# Editing a minibinder against a plant leucine-rich repeat protein

The target is a leucine-rich repeat-containing N-terminal plant-type domain-containing protein from Pentapetalae.

Target sequence: MNLTGTIPPHLGNLSFLVRLEFGNNSFHGTLPQELSRLRRLTRVSFANNIFVGTIPSWFGSLSKLQRMRLNGNQFSGSIPTAIFNLSALQGIDLSQGRS

Starting binder: DEERERILEALEAFEEFLELLEEEGVVSDEGRETLRKVRERVEKGEDDFAAELSIEYDPDGKRYRLALRFLD

This is the structural model for those sequences.
Amino acid sequence: MNLTGTIPPHLGNLSFLVRLEFGNNSFHGTLPQELSRLRRLTRVSFANNIFVGTIPSWFGSLSKLQRMRLNGNQFSGSIPTAIFNLSALQGIDLSQGRS
Amino acid sequence: DEERERILEALEAFEEFLELLEEEGVVSDEGRETLRKVRERVEKGEDDFAAELSIEYDPDGKRYRLALRFLD
Repeated sequence: MNLTGTIPPHLGNLSFLVRLEFGNNSFHGTLPQELSRLRRLTRVSFANNIFVGTIPSWFGSLSKLQRMRLNGNQFSGSIPTAIFNLSALQGIDLSQGRS
Repeated sequence: DEERERILEALEAFEEFLELLEEEGVVSDEGRETLRKVRERVEKGEDDFAAELSIEYDPDGKRYRLALRFLD
């Protein structure tokens, strides 16, 4: 029984959030750009859902991000270069296929 | 002020999202209590706390549980 739905854009206004862990669900749609407002995020996972579109370049604005997992979704296109400039990043999984 | 109101509006929208999850049996009493405390802190103008939002699988109950936890 996997959770379904879309990620609400207003989540980007909860500026106190440091970690988002939404892996292994059936969330769909695109990742809303409003999440780029969460400048304190150190860890984010949307792994193993059914998200579509390109991997957002605005992840590059999350300068404190230490871990990012987007694997196991239906993202397309190339990995934005802005992501490679994240100096705090210690762990990343962006693989495109289904797991 | 503007930032406080924006956060409070977002908490209301997040509570609507939780109602969808609650229909699937996800939201715990502990999660609701933490959300209430978060709202209180925002209403008082506090901006120095941190929290984690996660959806965790609970194998004992065979369902997902929403966790909202303070990290301070």

Every structure and every effect on binding described here is computed, and none is measured in an experiment.

1. Problem: The binder's A50 sits in a loop against target V18. Should we expect A50P to boost binding? Solution: Yes, a boost is predicted, and this variant becomes the baseline. Proline keeps the V18 contact. Binder E3 and A51 gain hydrogen bonds to target S15 and R19, respectively, though a few other contacts go. Proline may steady the loop leading into the binder's first strand.

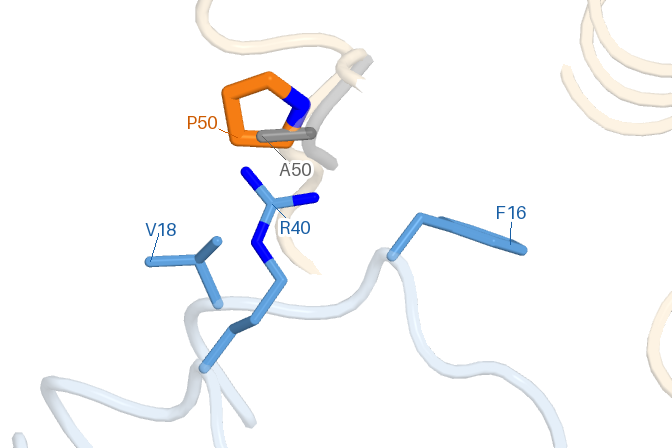
A50P, with the old side chain in gray, the new one in orange, and target F16, V18 and R40 in blue. In every panel, a dashed line is a polar contact in that particular model; the text counts only contacts that most of the models share.

2. Problem: Binder L71, in a loop near the chain's end, rests on target R19. Does L71W leave affinity intact? Solution: No, predicted affinity drops sharply. Tryptophan only grazes R19, and binder E52 loses its salt bridge to that arginine. The bulky ring may disturb the charge pair.

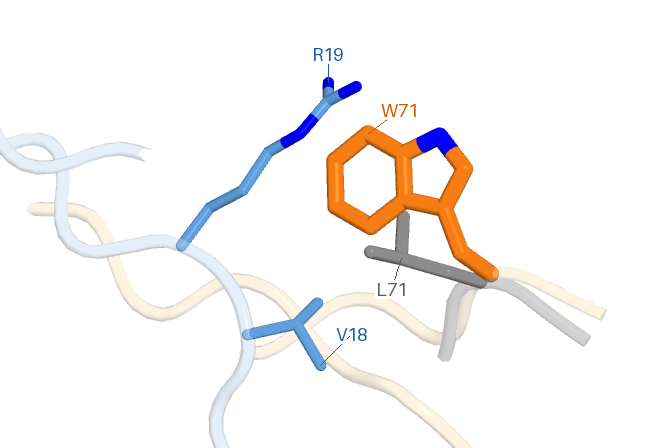
L71W beside target V18 and R19.

3. Problem: Binder I55, in the first strand, contacts target L3, F22 and F27 and pairs backbones with E21. Does I55Y send binding up, down or flat? Solution: Down, in the prediction. Tyrosine keeps most of these contacts and adds a backbone hydrogen bond to target N25, but loses L3. This hydrophobic patch probably suits isoleucine better than a larger ring with a polar tip.

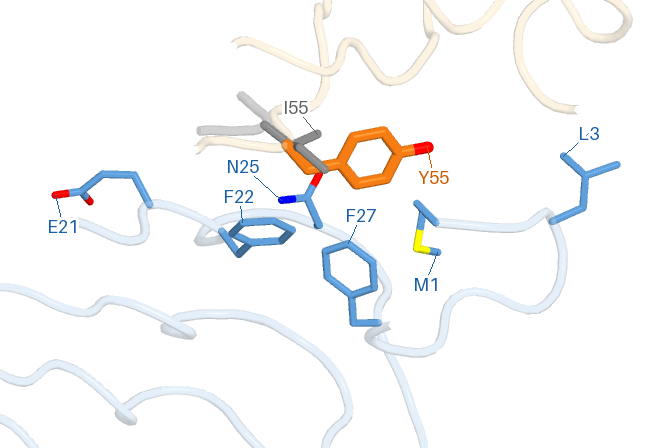
I55Y among target L3, E21, F22, N25 and F27.

4. Problem: L71T replaces the binder leucine that leans on target R19. Does it make a weaker binder? Solution: Yes, a far weaker one is predicted. The variant cannot be placed reliably on the target, so contacts offer no explanation. Since tryptophan also fares poorly, leucine's size and shape may matter here.

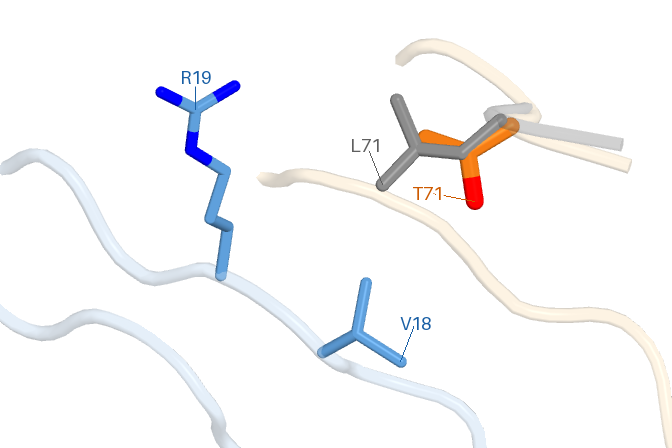
L71T with target V18 and R19.

5. Problem: Binder V26, in the loop after the first helix, touches target L3. Should we expect V26A to strengthen binding? Solution: Yes, a large gain is predicted, and V26A joins A50P in the baseline. Alanine has no lasting target contact, but binder A10, F14 and F17 now reach target H10, F22 and G5, respectively, while F14 leaves target L14. A close approach between the negative charges of binder E52 and target E21 also disappears. Trimming the valine may let the helix settle more snugly.

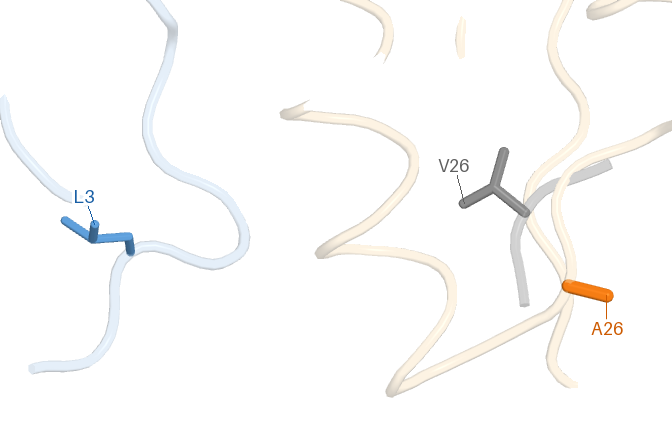
V26A near target L3.

6. Problem: Binder A10, in the first helix, nestles against target H10, N13 and L14. Does A10L preserve affinity? Solution: No, computed affinity falls steeply. Leucine contacts target L14 and F16, and the binder shifts, losing its hydrogen bond to target S15. There seems to be too little room for a large side chain.

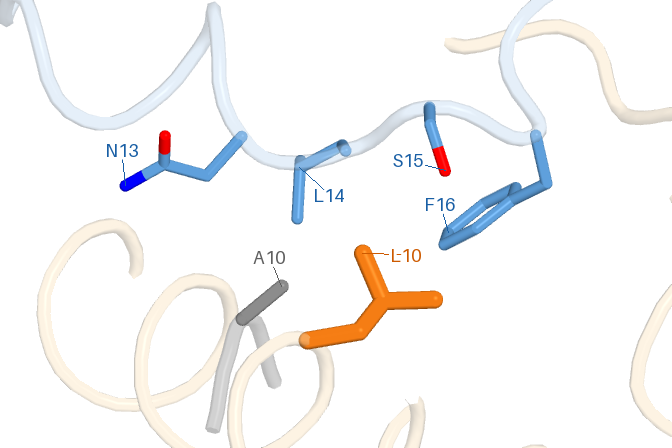
A10L near target N13, L14, S15 and F16, with the old binder laid onto the new pose.

7. Problem: Binder L53, in the first strand, lies against target L17 and F22 and pairs backbones with R19 and E21. Up, down or flat: what does L53R do to binding? Solution: Far down, by prediction. No dependable bound arrangement emerges. A likely cause is the cost of burying a charge among hydrophobic residues.

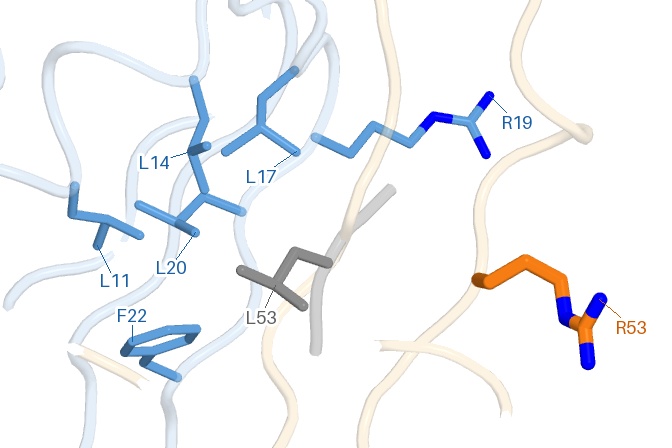
L53R laid onto the earlier pose, among target L17, R19, L20 and F22.

8. Problem: The binder's loop residue P50 now only brushes target F16, V18 and R40. Might P50W weaken binding? Solution: Yes, much weaker binding is expected. Tryptophan makes fuller contact with V18 and R40, but binder F14 loses target F22, and binder F17 loses target G5 and T6. The local gain may come at the expense of the helix's fit.

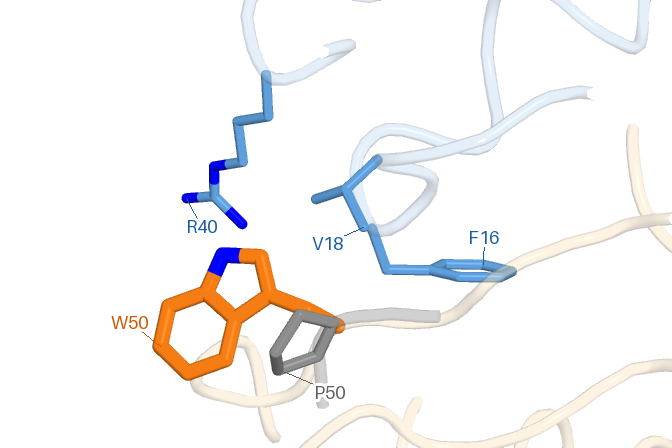
P50W beside target F16, V18 and R40.

9. Problem: Binder F17, in the first helix, spans target G5, T6, P8 and F27. Is F17L likely to boost binding? Solution: No, expect a large decline. Leucine retains only P8, and binder F14 loses target F22. The broad aromatic ring probably covers this loop surface in a way leucine cannot.

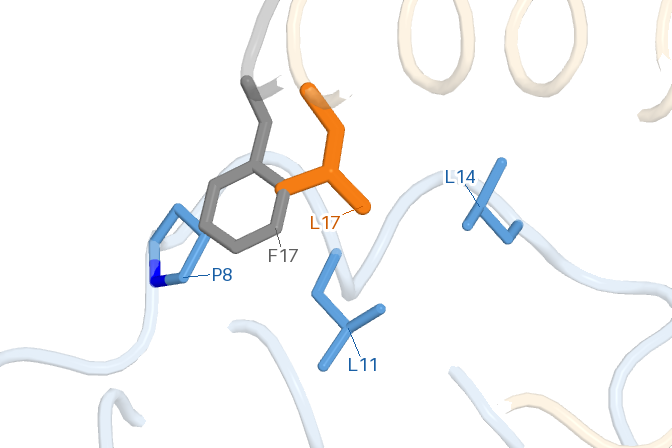
F17L near target P8, L11 and L14, with the old binder laid onto the new pose.

10. Problem: One helical turn along, binder L21 touches target F27. Does affinity survive L21F? Solution: No, modelled affinity drops a long way. Phenylalanine meets target L3 instead, and the helix loses its contacts with target F22, G5 and T6. The added bulk may nudge the helix out of place.

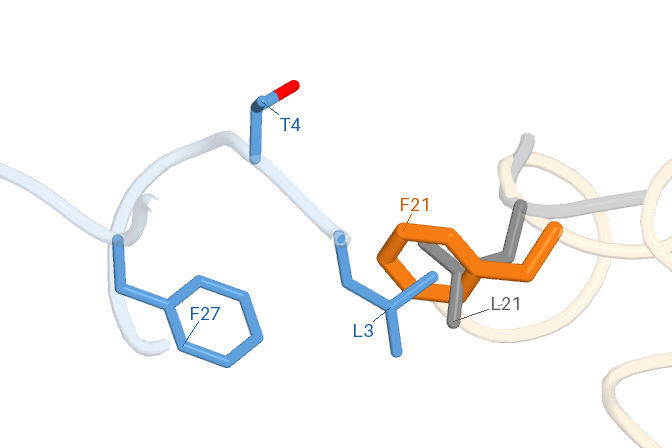
L21F near target L3, T4 and F27, with the old binder laid onto the new pose.

11. Problem: Binder E52, in the first strand, lies against target R19 and E21 and forms a salt bridge with R19. Is binding up, down or flat with E52D? Solution: Down, by a wide predicted margin. Aspartate keeps the salt bridge but loses E21, and the helix again lets go of target F22, G5 and T6. Charge alone appears insufficient without glutamate's reach.

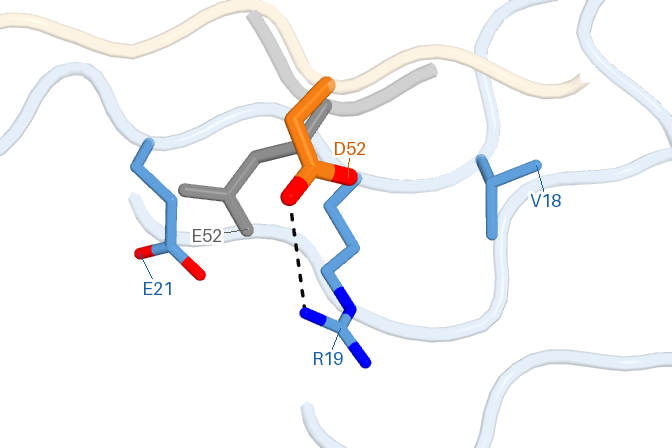
E52D with target V18, R19 and E21.

12. Problem: Binder E9, in the first helix, just skims target H10. Would E9D make a weaker binder? Solution: Not weaker, just about equivalent in the prediction, so the baseline keeps E9. Aspartate skims H10 too. Side chain length probably matters little at so marginal a contact.

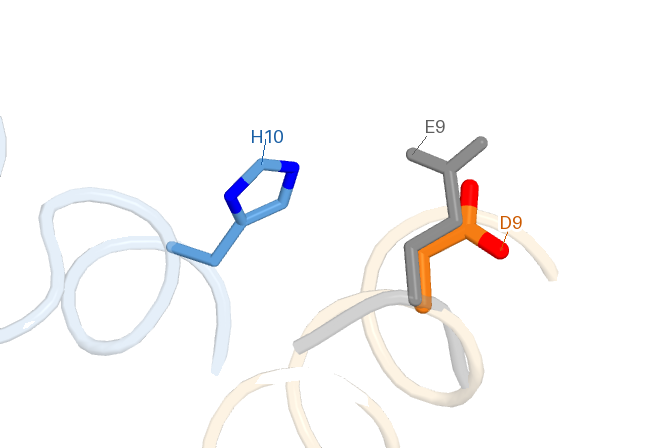
E9D near target H10.

13. Problem: L53I swaps the binder leucine on target L17 and F22 for its isomer. Should we expect tighter binding? Solution: No, expect a steep decline. Isoleucine keeps those contacts and the backbone pairing, and even adds target L20, yet the helix loses target F22, G5 and T6. Branching closer to the backbone may alter how strand and helix fit together on the target.

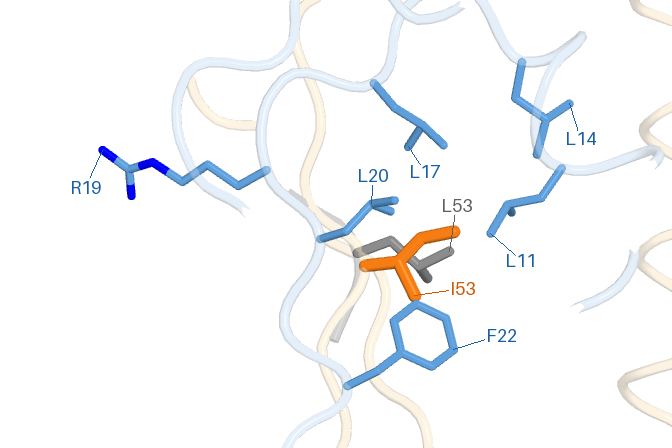
L53I among target L14, L17, R19, L20 and F22.

14. Problem: Binder E23, late in the first helix, hardly reaches target T4. Does E23F leave affinity intact? Solution: No, predicted affinity falls heavily. Phenylalanine merely grazes target M1, and the same helix contacts vanish. The ring finds little to cover, but the local contacts do not explain so large a drop.

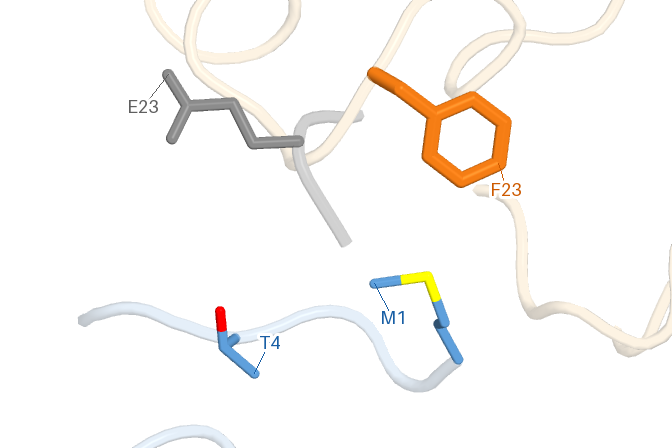
E23F near target M1 and T4.

15. Problem: Binder Y57, in the first strand, makes backbone hydrogen bonds with target N24 and N25. Up, down or flat for binding with Y57M? Solution: Sharply down, as computed. Methionine only brushes N24, and both bonds go, along with the helix contacts to target F22, G5 and T6. Tyrosine may help hold this end of the strand in position.

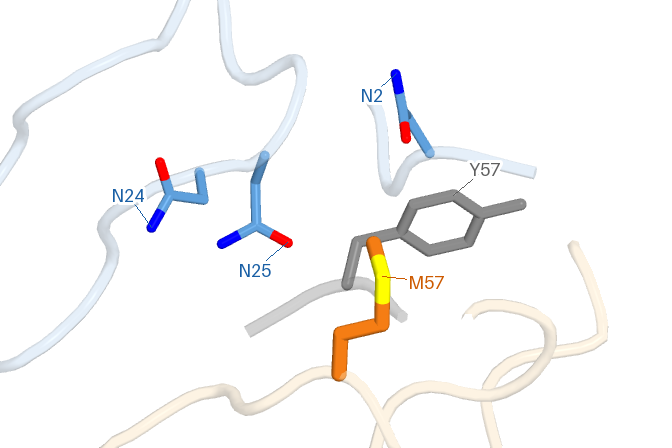
Y57M beside target N2, N24 and N25.

16. Problem: L53Y puts an aromatic ring where the binder's leucine meets target L17 and F22. Does that weaken binding? Solution: Yes, the predicted weakening is severe. The model finds no trustworthy placement for the binder. With arginine and isoleucine also faring badly, this site seems to need leucine's shape as well as its hydrophobicity.

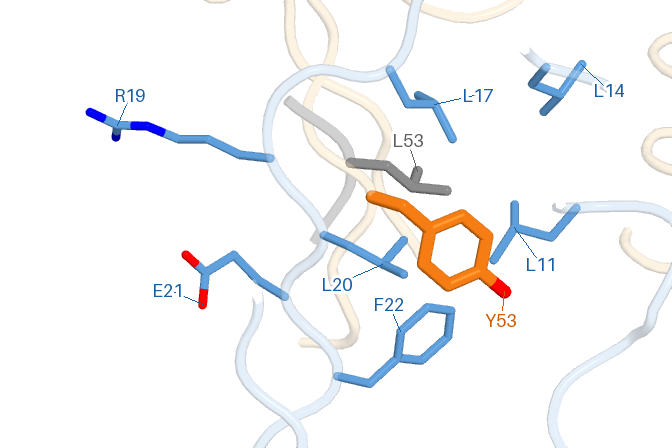
L53Y among target L17, R19, L20, E21 and F22.

17. Problem: E52V removes the binder glutamate that touches target E21 and pairs its charge with R19. Should we expect a boost in binding? Solution: No, a major decline is predicted. Valine still touches R19 but loses E21 and the salt bridge, and the same helix contacts disappear. As with aspartate, the side chain may be too short, and now the charge is missing too.

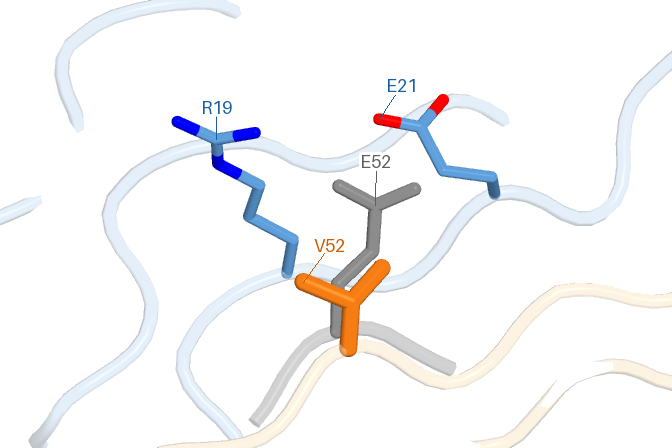
E52V with target R19 and E21.

18. Problem: Binder E24, near the end of the first helix, rests on target T4. Does affinity hold up with E24F? Solution: No, computed affinity drops greatly. Phenylalanine finds no stable partner. Binder L21 and A26 pick up target L3, while the helix loses target F22, G5 and T6. That loss follows many unrelated edits, so it may reflect an easily disturbed fit more than this position's chemistry.

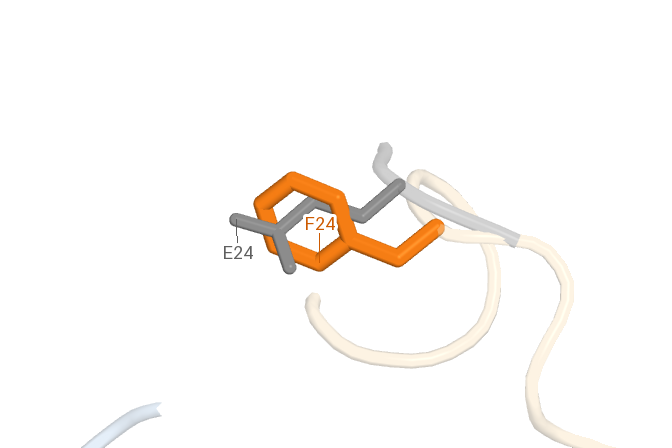
E24F, with the old binder laid onto the new pose and no target residue close enough to draw.

19. Problem: A10G strips the methyl group from the binder alanine facing target H10, N13 and L14. Does binding go up, down or stay flat? Solution: Up, in the prediction, and the edit enters the baseline. Glycine touches those residues only lightly. Binder R6 gains a backbone hydrogen bond to target N13, and binder E9 takes over from A13 against target H10. Given leucine's poor showing here, less bulk probably lets the helix approach more closely.

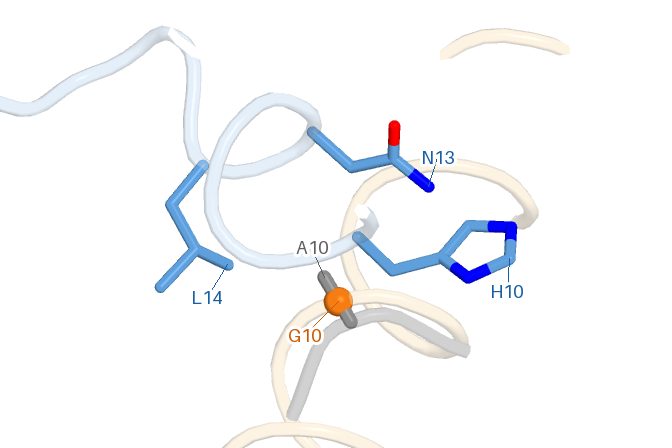
A10G beside target H10, N13 and L14.

The best design carries A50P, V26A and A10G, and is predicted to bind far better than the starting binder.

Final sequence: DEERERILEGLEAFEEFLELLEEEGAVSDEGRETLRKVRERVEKGEDDFPAELSIEYDPDGKRYRLALRFLD

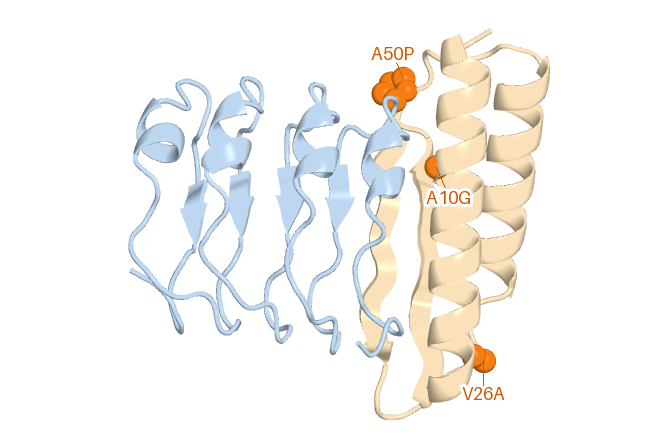
The final complex, with the target in pale blue, the binder in pale orange, and side chains that differ from the start as orange spheres.

Against this target, the predictions favor a binder that presents a strand and a helix together. The strand, from binder A51 to Y57, hydrogen-bonds along the target's backbone around R19, E21 and N24. It does best with glutamate at 52 for target R19, leucine at 53 for target L17, L20 and F22, isoleucine at 55 for target F22 and F27, and tyrosine at 57. In the binder's loops, proline is favored at 50 and leucine at 71.

On the helix, binder F14 covers target L11 and F22, binder F17 spreads its ring over target G5, T6, P8 and F27, and binder L21 also meets F27. Small residues, glycine at binder position 10 and alanine at 26, seem to give this helix room to settle.

The predictions disfavor bulk at binder position 10, shorter side chains at 52, a charge or a different shape at 53, and new aromatic rings at 21, 23, 24, 50, 55 or 71. Among the edits tried, making room serves this interface better than reaching for extra contacts with larger side chains.